# Shaping a minibinder against YbeY

Our target was the endoribonuclease YbeY from an unclassified Candidatus Rokubacteria bacterium. The site combined a largely hydrophobic patch, formed by strands and a neighboring helix, with a rim of loops and charged side chains.

Here is the target: MAATVVNRQRRVALSPARLARAAERALAAVGRPAGDVEVLVADDDGIRRLNDAYRGVRRRTDVLAFPLEAPDLPSPLVGQVVISAETARRQARRLGVPLGAELELLVTHGVLHLVGWDDRDPVEAGLMHERERAILGAAGRGTPARLWRGLLA

And here is the starting binder: MTEEEAEQLAREAFAAFSTRPPEEVAEAAMRRFGLEDLSPELRALLVMRAVVFLFLVSDAEGEEPTPDELRFLRRFVRNLERAAEARR

Folding the sequences together gives this model.
Amino acid sequence: MAATVVNRQRRVALSPARLARAAERALAAVGRPAGDVEVLVADDDGIRRLNDAYRGVRRRTDVLAFPLEAPDLPSPLVGQVVISAETARRQARRLGVPLGAELELLVTHGVLHLVGWDDRDPVEAGLMHERERAILGAAGRGTPARLWRGLLA
Amino acid sequence: MTEEEAEQLAREAFAAFSTRPPEEVAEAAMRRFGLEDLSPELRALLVMRAVVFLFLVSDAEGEEPTPDELRFLRRFVRNLERAAEARR
């Protein structure tokens, strides 16, 4: 499996390697351990333009998911996850959690969307958030409890 | 193709994405690999992937691509190569 992180913004310091590992853990957890994912880190303007242009995928304004699996193409590429680093920093500050934890949640959330999880219906959203919590909790002991307030609000 | 060829094509793609509409770049890449006759669904996915990348690099004209950007574009090129091989 391989996660490629492209960071095109300079306003928010972050660890591309940490995001890549989070994406790989999420892929393994959802049965795609050999899958590839591309994580694109943008500024607010970039993600807004993408959301406006490709509104068919309704997601949080801080993360977009573009599924790219195709039966006619022998490719391990599962899809793309686009994250706004500035929005993630604002959310992390609002919740009182480390930015790294918020970014890992966004990547995990995006990967779940790539493989068909959905949060438009409240019941499905609850199941999706429980799955995100389980994936992040299994990855380490350092996940702040306050992180989950953002999902449950 | 060789790693050197993939690297060269990735650099050409970066320059093209920085100055041209993403649909044109994606169509040219598909034509270069003999992929004009892909299903409409697969064509749309490849165009979308190119469009997403363009929104992230649209103001990079004259800049050198970063190592991560080159890795992304080499993967894009390799995926087109795999698609072309699968159709033979």
């Amino acid at each position: 499996m391989a996660a490629t992180v492209v960071n095109r913004q300079r306003r928010v310091a972050l660890s591309p390697a940490r995001l890549a590992r989070a994406a790989e853990r999420a892929l393994a957890a959802v049965g795609r351990p050999a899958g590839d994912v591309e994580v694109l880190v943008a500024d607010d303007d970039g993600i807004r333009r993408l959301n406006d242009a490709y509104r068919g995928v309704r997601r949080r304004t801080d993360v977009l998911a573009f599924p790219l699996e195709a039966p006619d193409l022998p490719s391990p590429l599962v899809g793309q996850v686009v994250i706004s680093a500035e929005t993630a920093r604002r959310q992390a500050r609002r919740l009182g959690v480390p930015l790294g934890a918020e970014l890992e949640l966004l990547v995990t959330h995006g990967v779940l969307h790539l493989v068909g999880w959905d949060d438009r219906d409240p019941v499905e959203a609850g199941l999706m958030h429980e799955r995100e919590r389980a994936i992040l909790g299994a990855a380490g002991r350092g996940t702040p409890a306050r992180l989950w307030r953002g999902l449950l609000a | 193709m060789t790693e050197e060829e993939a690297e060269q094509l990735a650099r050409e793609a970066f320059a093209a994405f920085s100055t041209r509409p993403p649909e044109e770049v994606a169509e040219a890449a598909m034509r270069r690999f003999g992929l004009e006759d892909l299903s409409p669904e697969l064509r749309a996915l490849l165009v979308m992937r190119a469009v997403v990348f363009l929104f992230l690099v649209s103001d990079a004209e004259g800049e050198e691509p970063t190592p991560d950007e080159l890795r992304f574009l080499r993967r894009f090129v390799r995926n087109l190569e795999r698609a072309a091989e699968a159709r033979r």

The binder engaged this site mainly through its third and fourth helices. Every structure and every change in binding here was predicted, not measured. Each mutant was built on the best design so far, which we will call the reference, and compared with it. Mutations always refer to the binder.

## 1. V52Q+D68Y

This pair was predicted to diminish binding severely. V52, in helix 3, had rested against target L50, F66 and Q80, while D68, in helix 4, only grazed target T4, V5 and V6. The mutant could not be placed reliably on the target, leaving no new contacts to read. Burying a polar glutamine in a greasy patch was plausibly costly, but we cannot separate the two mutations. Neither was kept.

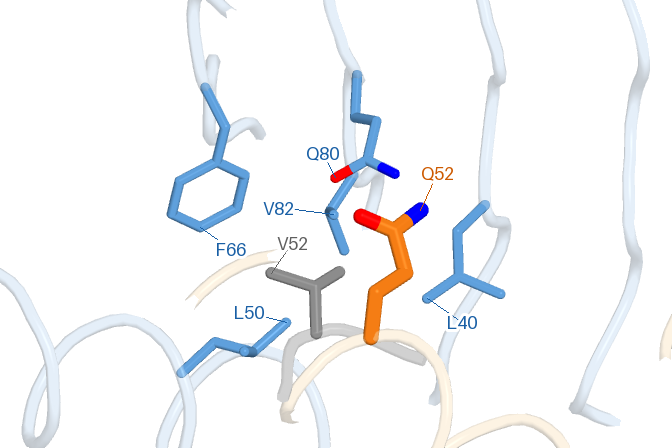
V52Q near target L40, L50, F66, Q80 and V82, with the old side chain in gray, the new one in orange and target residues in blue. In every panel, a dashed line is a polar contact in that particular model; the description keeps to bonds found in a majority of the models.

## 2. L45A+E69V

With L45A+E69V, predicted binding stayed about the same, and the reference stood. Alanine in helix 3 gave up most of the packing on target L68, and valine in helix 4 lost a salt bridge to target R8. New contacts elsewhere may have compensated, including a salt bridge from binder D59 to target R49.

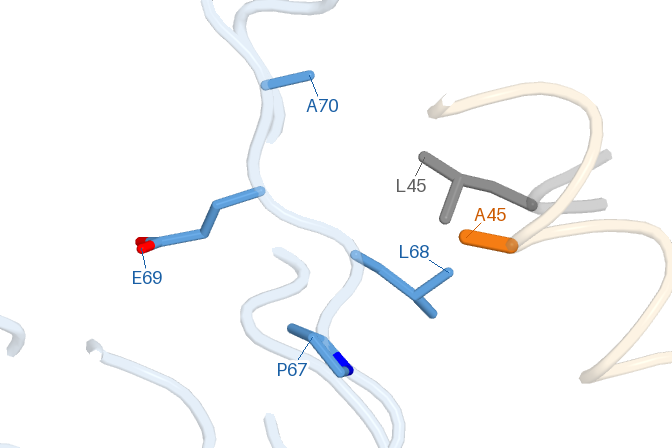
L45A beside target P67, L68, E69 and A70.

## 3. V51G

V51G made little difference to predicted binding and was set aside. The helix 3 valine had leaned on target Y54, whereas glycine only brushed target L50 and Y54. That bit of hydrophobic packing was apparently dispensable.

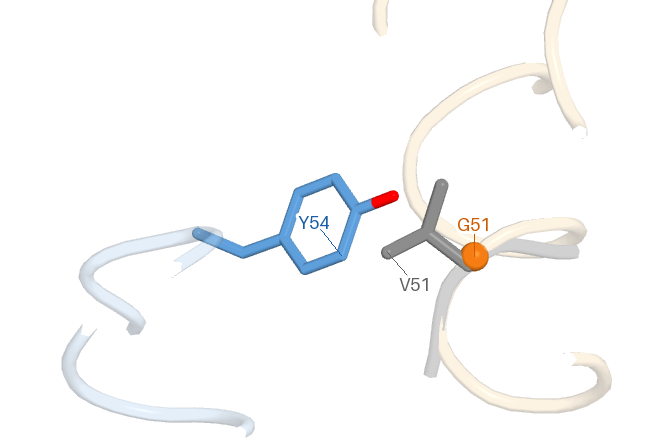
V51G next to target Y54.

## 4. N79D

N79D was predicted to boost binding, and this mutant became the reference. The asparagine in helix 4 had hardly reached target S75 and L77, but aspartate formed a hydrogen bond to that serine. A carboxylate is a good acceptor for a hydroxyl, which may explain the gain. Binder L56 also picked up packing on target G46.

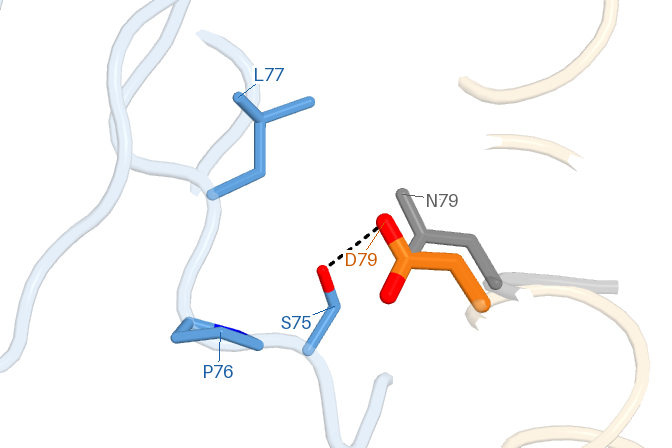
N79D alongside target S75, P76 and L77.

## 5. L42F

Predicted binding held steady with L42F, so it was not adopted. Leucine and phenylalanine at this helix 3 position both lay against target L73. The larger aromatic ring found no additional partner.

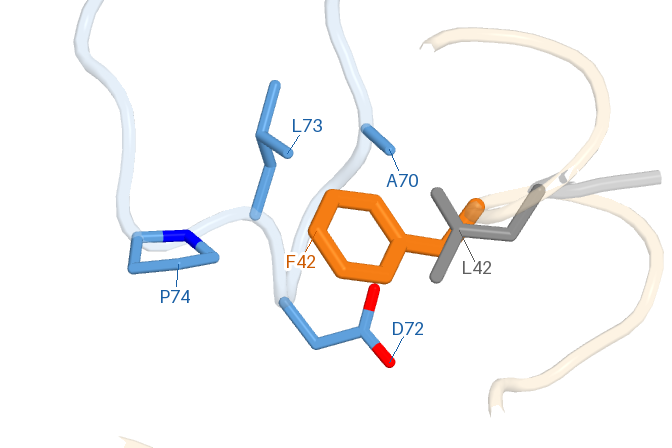
L42F with target A70, D72, L73 and P74.

## 6. L56K

L56K was predicted to diminish binding and was dropped. This helix 3 leucine had nestled among target L40, G46, L50 and V82. Lysine instead lay against target R8 and A42. The likely cost was leaving a hydrophobic patch unfilled, perhaps compounded by bringing a positive charge near an arginine.

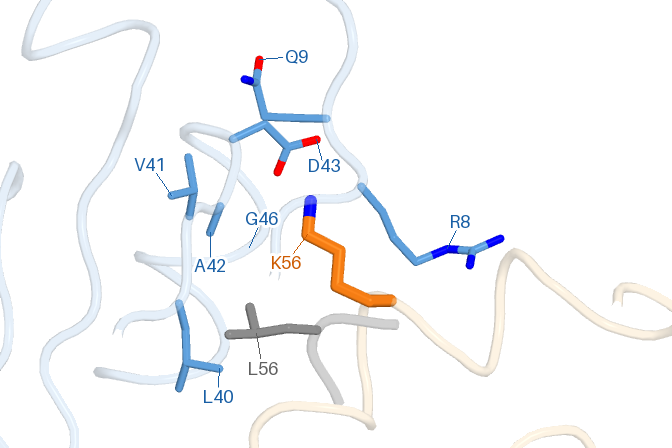
L56K among target residues including R8, L40, A42 and G46.

## 7. R82Q

R82Q left predicted binding essentially unchanged, and the reference remained. In helix 4, arginine had skimmed target P74 and P76. Glutamine settled onto target P74, and binder D68 gained contact with target V6. Notice that extra contacts did not automatically make a better design.

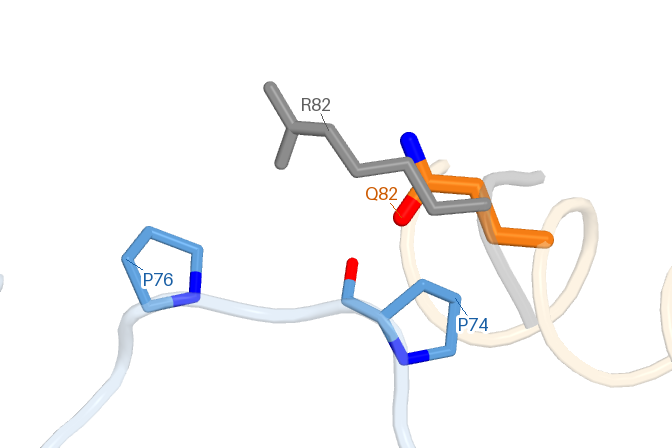
R82Q near target P74 and P76.

## 8. L42V

For L42V, the prediction was a boost in binding, and it joined N79D in the reference. Valine touched target L73, just as leucine had. Farther along helix 3, binder V52 gained target L40, while binder L56 traded target G46 for A42. Perhaps the smaller side chain let the helix settle differently, although the local contacts did not explain the gain.

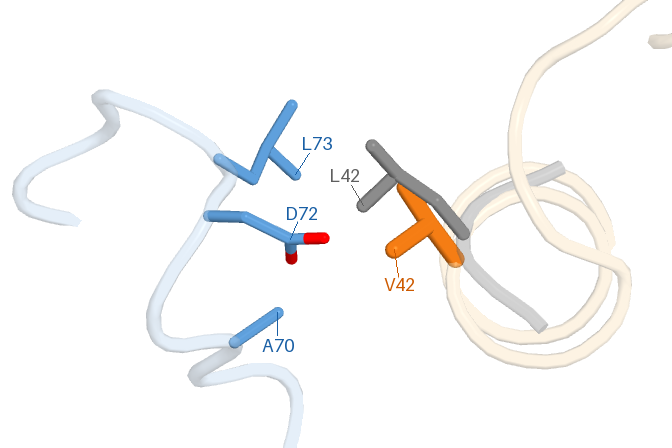
L42V beside target A70, D72 and L73.

## 9. F55G

Binding was predicted to diminish with F55G, so the reference stayed. The ring in helix 3 had covered target R49, L50 and Y54, whereas glycine offered only a backbone hydrogen bond to target R49. Binder M48, V52 and L56 each lost some packing too. Removing so much nonpolar surface without a replacement probably loosened the fit.

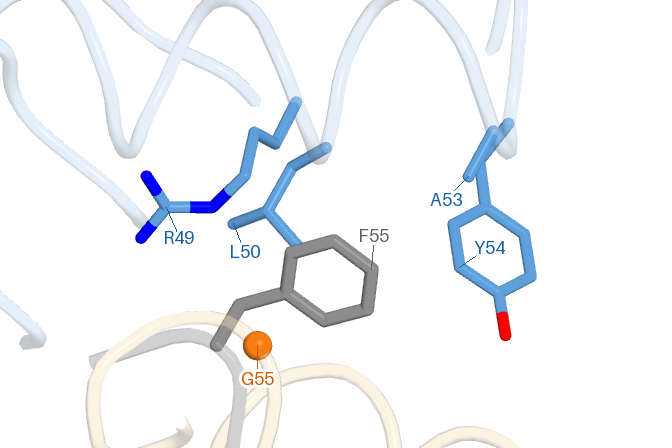
F55G with target R49, L50, A53 and Y54.

## 10. F72V

F72V was predicted to boost binding and was carried forward. In helix 4, phenylalanine had pressed on target E38, while valine contacted both target T4 and E38. Binder R71 also reached target T4, and binder R75 gained packing on target D36. Meanwhile, target E38 switched its salt bridge from binder R49 to binder R75. A compact side chain may have let helix 4 fit these polar strand residues better, even though binder V52 lost target L40.

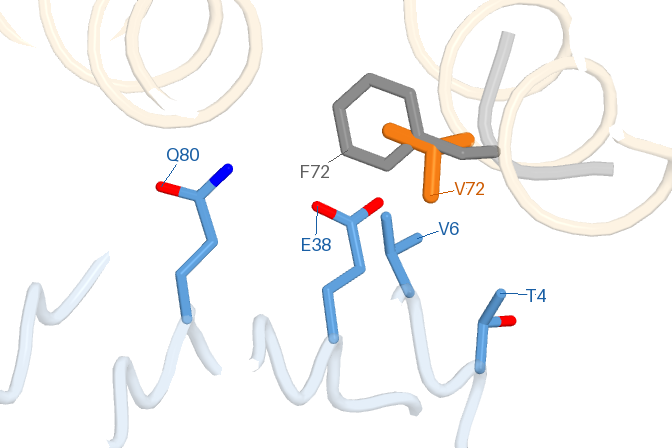
F72V near target T4, V6, E38 and Q80.

## 11. V52F

The prediction for V52F was diminished binding, and valine was retained. It had sat against target L50, F66 and Q80. Phenylalanine kept the glutamine but exchanged the other two for target E38, L40 and V82. Binder R49 regained its salt bridge to target E38 but lost a backbone hydrogen bond to target Q80, and binder L56 lost target L40. The ring was probably too bulky to fit without disturbing its neighbors.

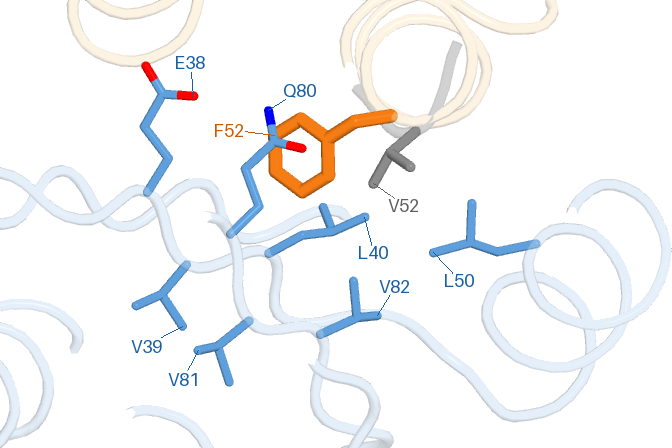
V52F among target residues including E38, L40, L50, Q80 and V82.

## 12. L56P+D59Y

Together, L56P+D59Y were predicted to diminish binding, and both were discarded. Proline preserved leucine's contacts with target L40, G46 and L50 but lost V82. In the binder's loop, D59 had only grazed target R49, and tyrosine lay on target R8 instead. Binder S58 and A60 lost their contacts with those arginines. Proline may have distorted helix 3, though either mutation could have contributed.

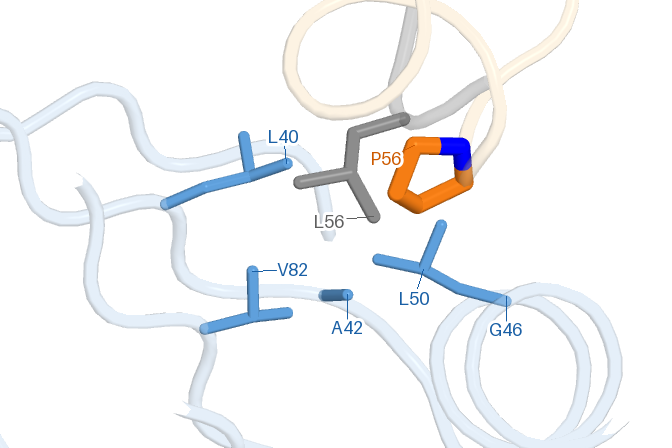
L56P with target L40, A42, G46, L50 and V82.

## 13. L54W+F55G

L54W+F55G was predicted to boost binding, giving us a new reference. In helix 3, L54 had made no lasting contact, but tryptophan lay against target R49. Glycine kept the backbone hydrogen bond to that arginine while giving up phenylalanine's packing on target R49, L50 and A53.

Recall that F55G alone had hurt an earlier reference. That suggests tryptophan made up for the missing ring, as an indole pairs well with arginine. But L54W was never tried alone, so the credit belongs to the pair.

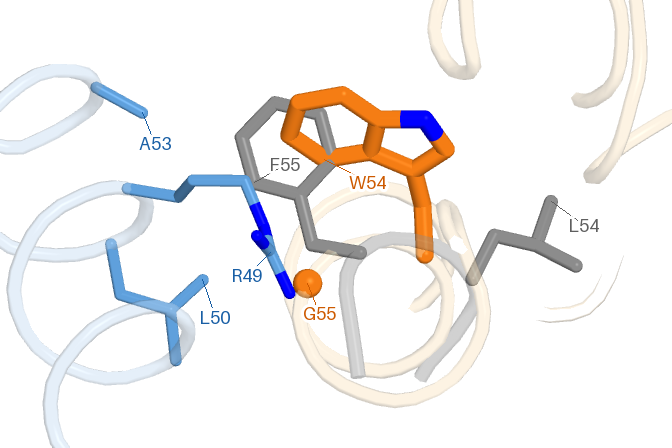
L54W+F55G beside target R49, L50 and A53.

## 14. D68S+A83L

This combination produced no clear shift in predicted binding and was not kept. In helix 4, D68 had rested on target V5, and serine hydrogen-bonded to that residue's backbone. A83 had scarcely reached target L73 and P74, while leucine packed against the proline. Binder V52 lost target L50, which may have offset any benefit.

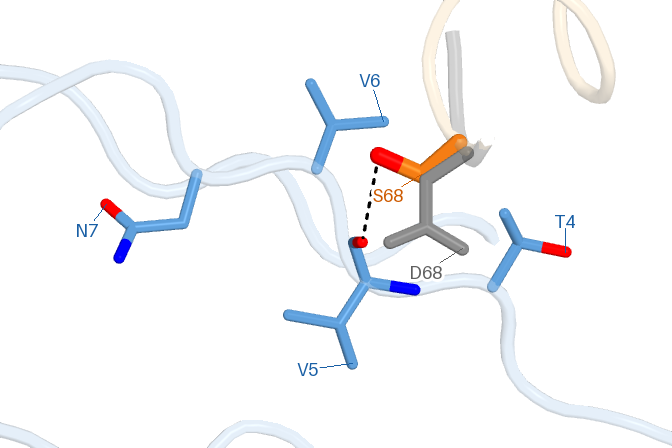
D68S near target T4, V5, V6 and N7.

## 15. D68S

On its own, D68S left predicted binding about level, and the reference was unchanged. Serine again replaced packing on target V5 with a hydrogen bond to its backbone, this time also touching target V6. Taken with the previous mutant, this suggested that neither D68S nor A83L mattered much.

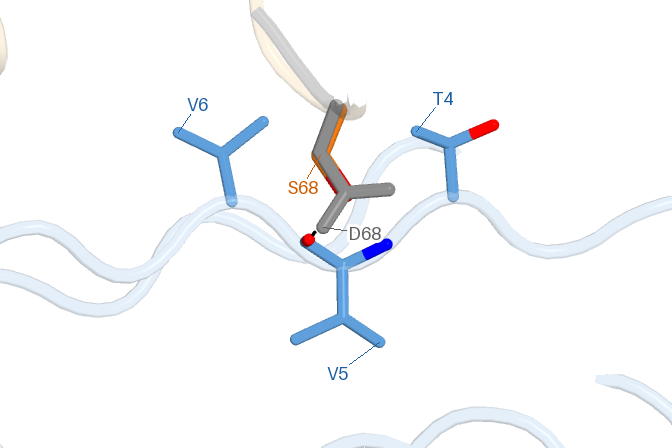
D68S alongside target T4, V5 and V6.

## What this target wants

The best design of the series carried L42V+L54W+F55G+F72V+N79D. Together, these mutations were predicted to boost binding greatly over the start, and the interface was modelled with confidence.

Here is its sequence: MTEEEAEQLAREAFAAFSTRPPEEVAEAAMRRFGLEDLSPEVRALLVMRAVVFWGLVSDAEGEEPTPDELRVLRRFVRDLERAAEARR

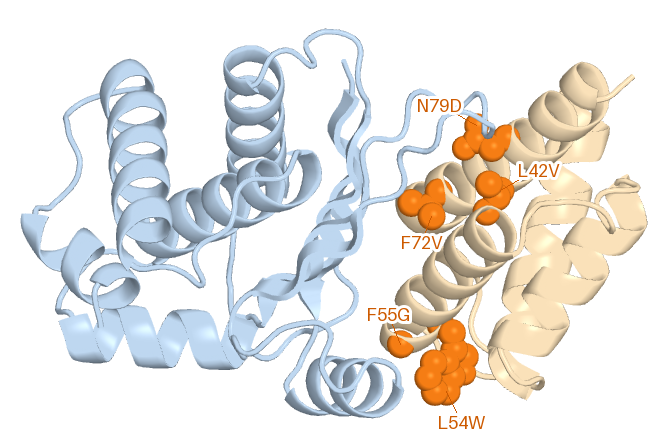
The whole final complex, with the target in pale blue, the binder in pale orange and side chains that differ from the start as orange spheres.

So what did the predictions favor? At the center, they favored aliphatic side chains on helix 3: a compact valine at binder position 52 against target L50, F66 and Q80, and a leucine at 56 against target V6 and L40. Beside target R49, they favored tryptophan at 54 paired with glycine at 55. Valine was also preferred at binder position 42, for less obvious reasons.

Along helix 4, they favored a small hydrophobic residue at 72 and an aspartate at 79 to accept a hydrogen bond from target S75. Between them, binder R75 formed salt bridges with target D36 and E38, although no mutant tested its importance.

The predictions argued against an aromatic ring at binder position 52, a lysine at 56, and stripping the side chain from 55 with nothing to replace it. Glutamine at 52 and proline at 56 also looked risky, though each appeared only alongside another mutation.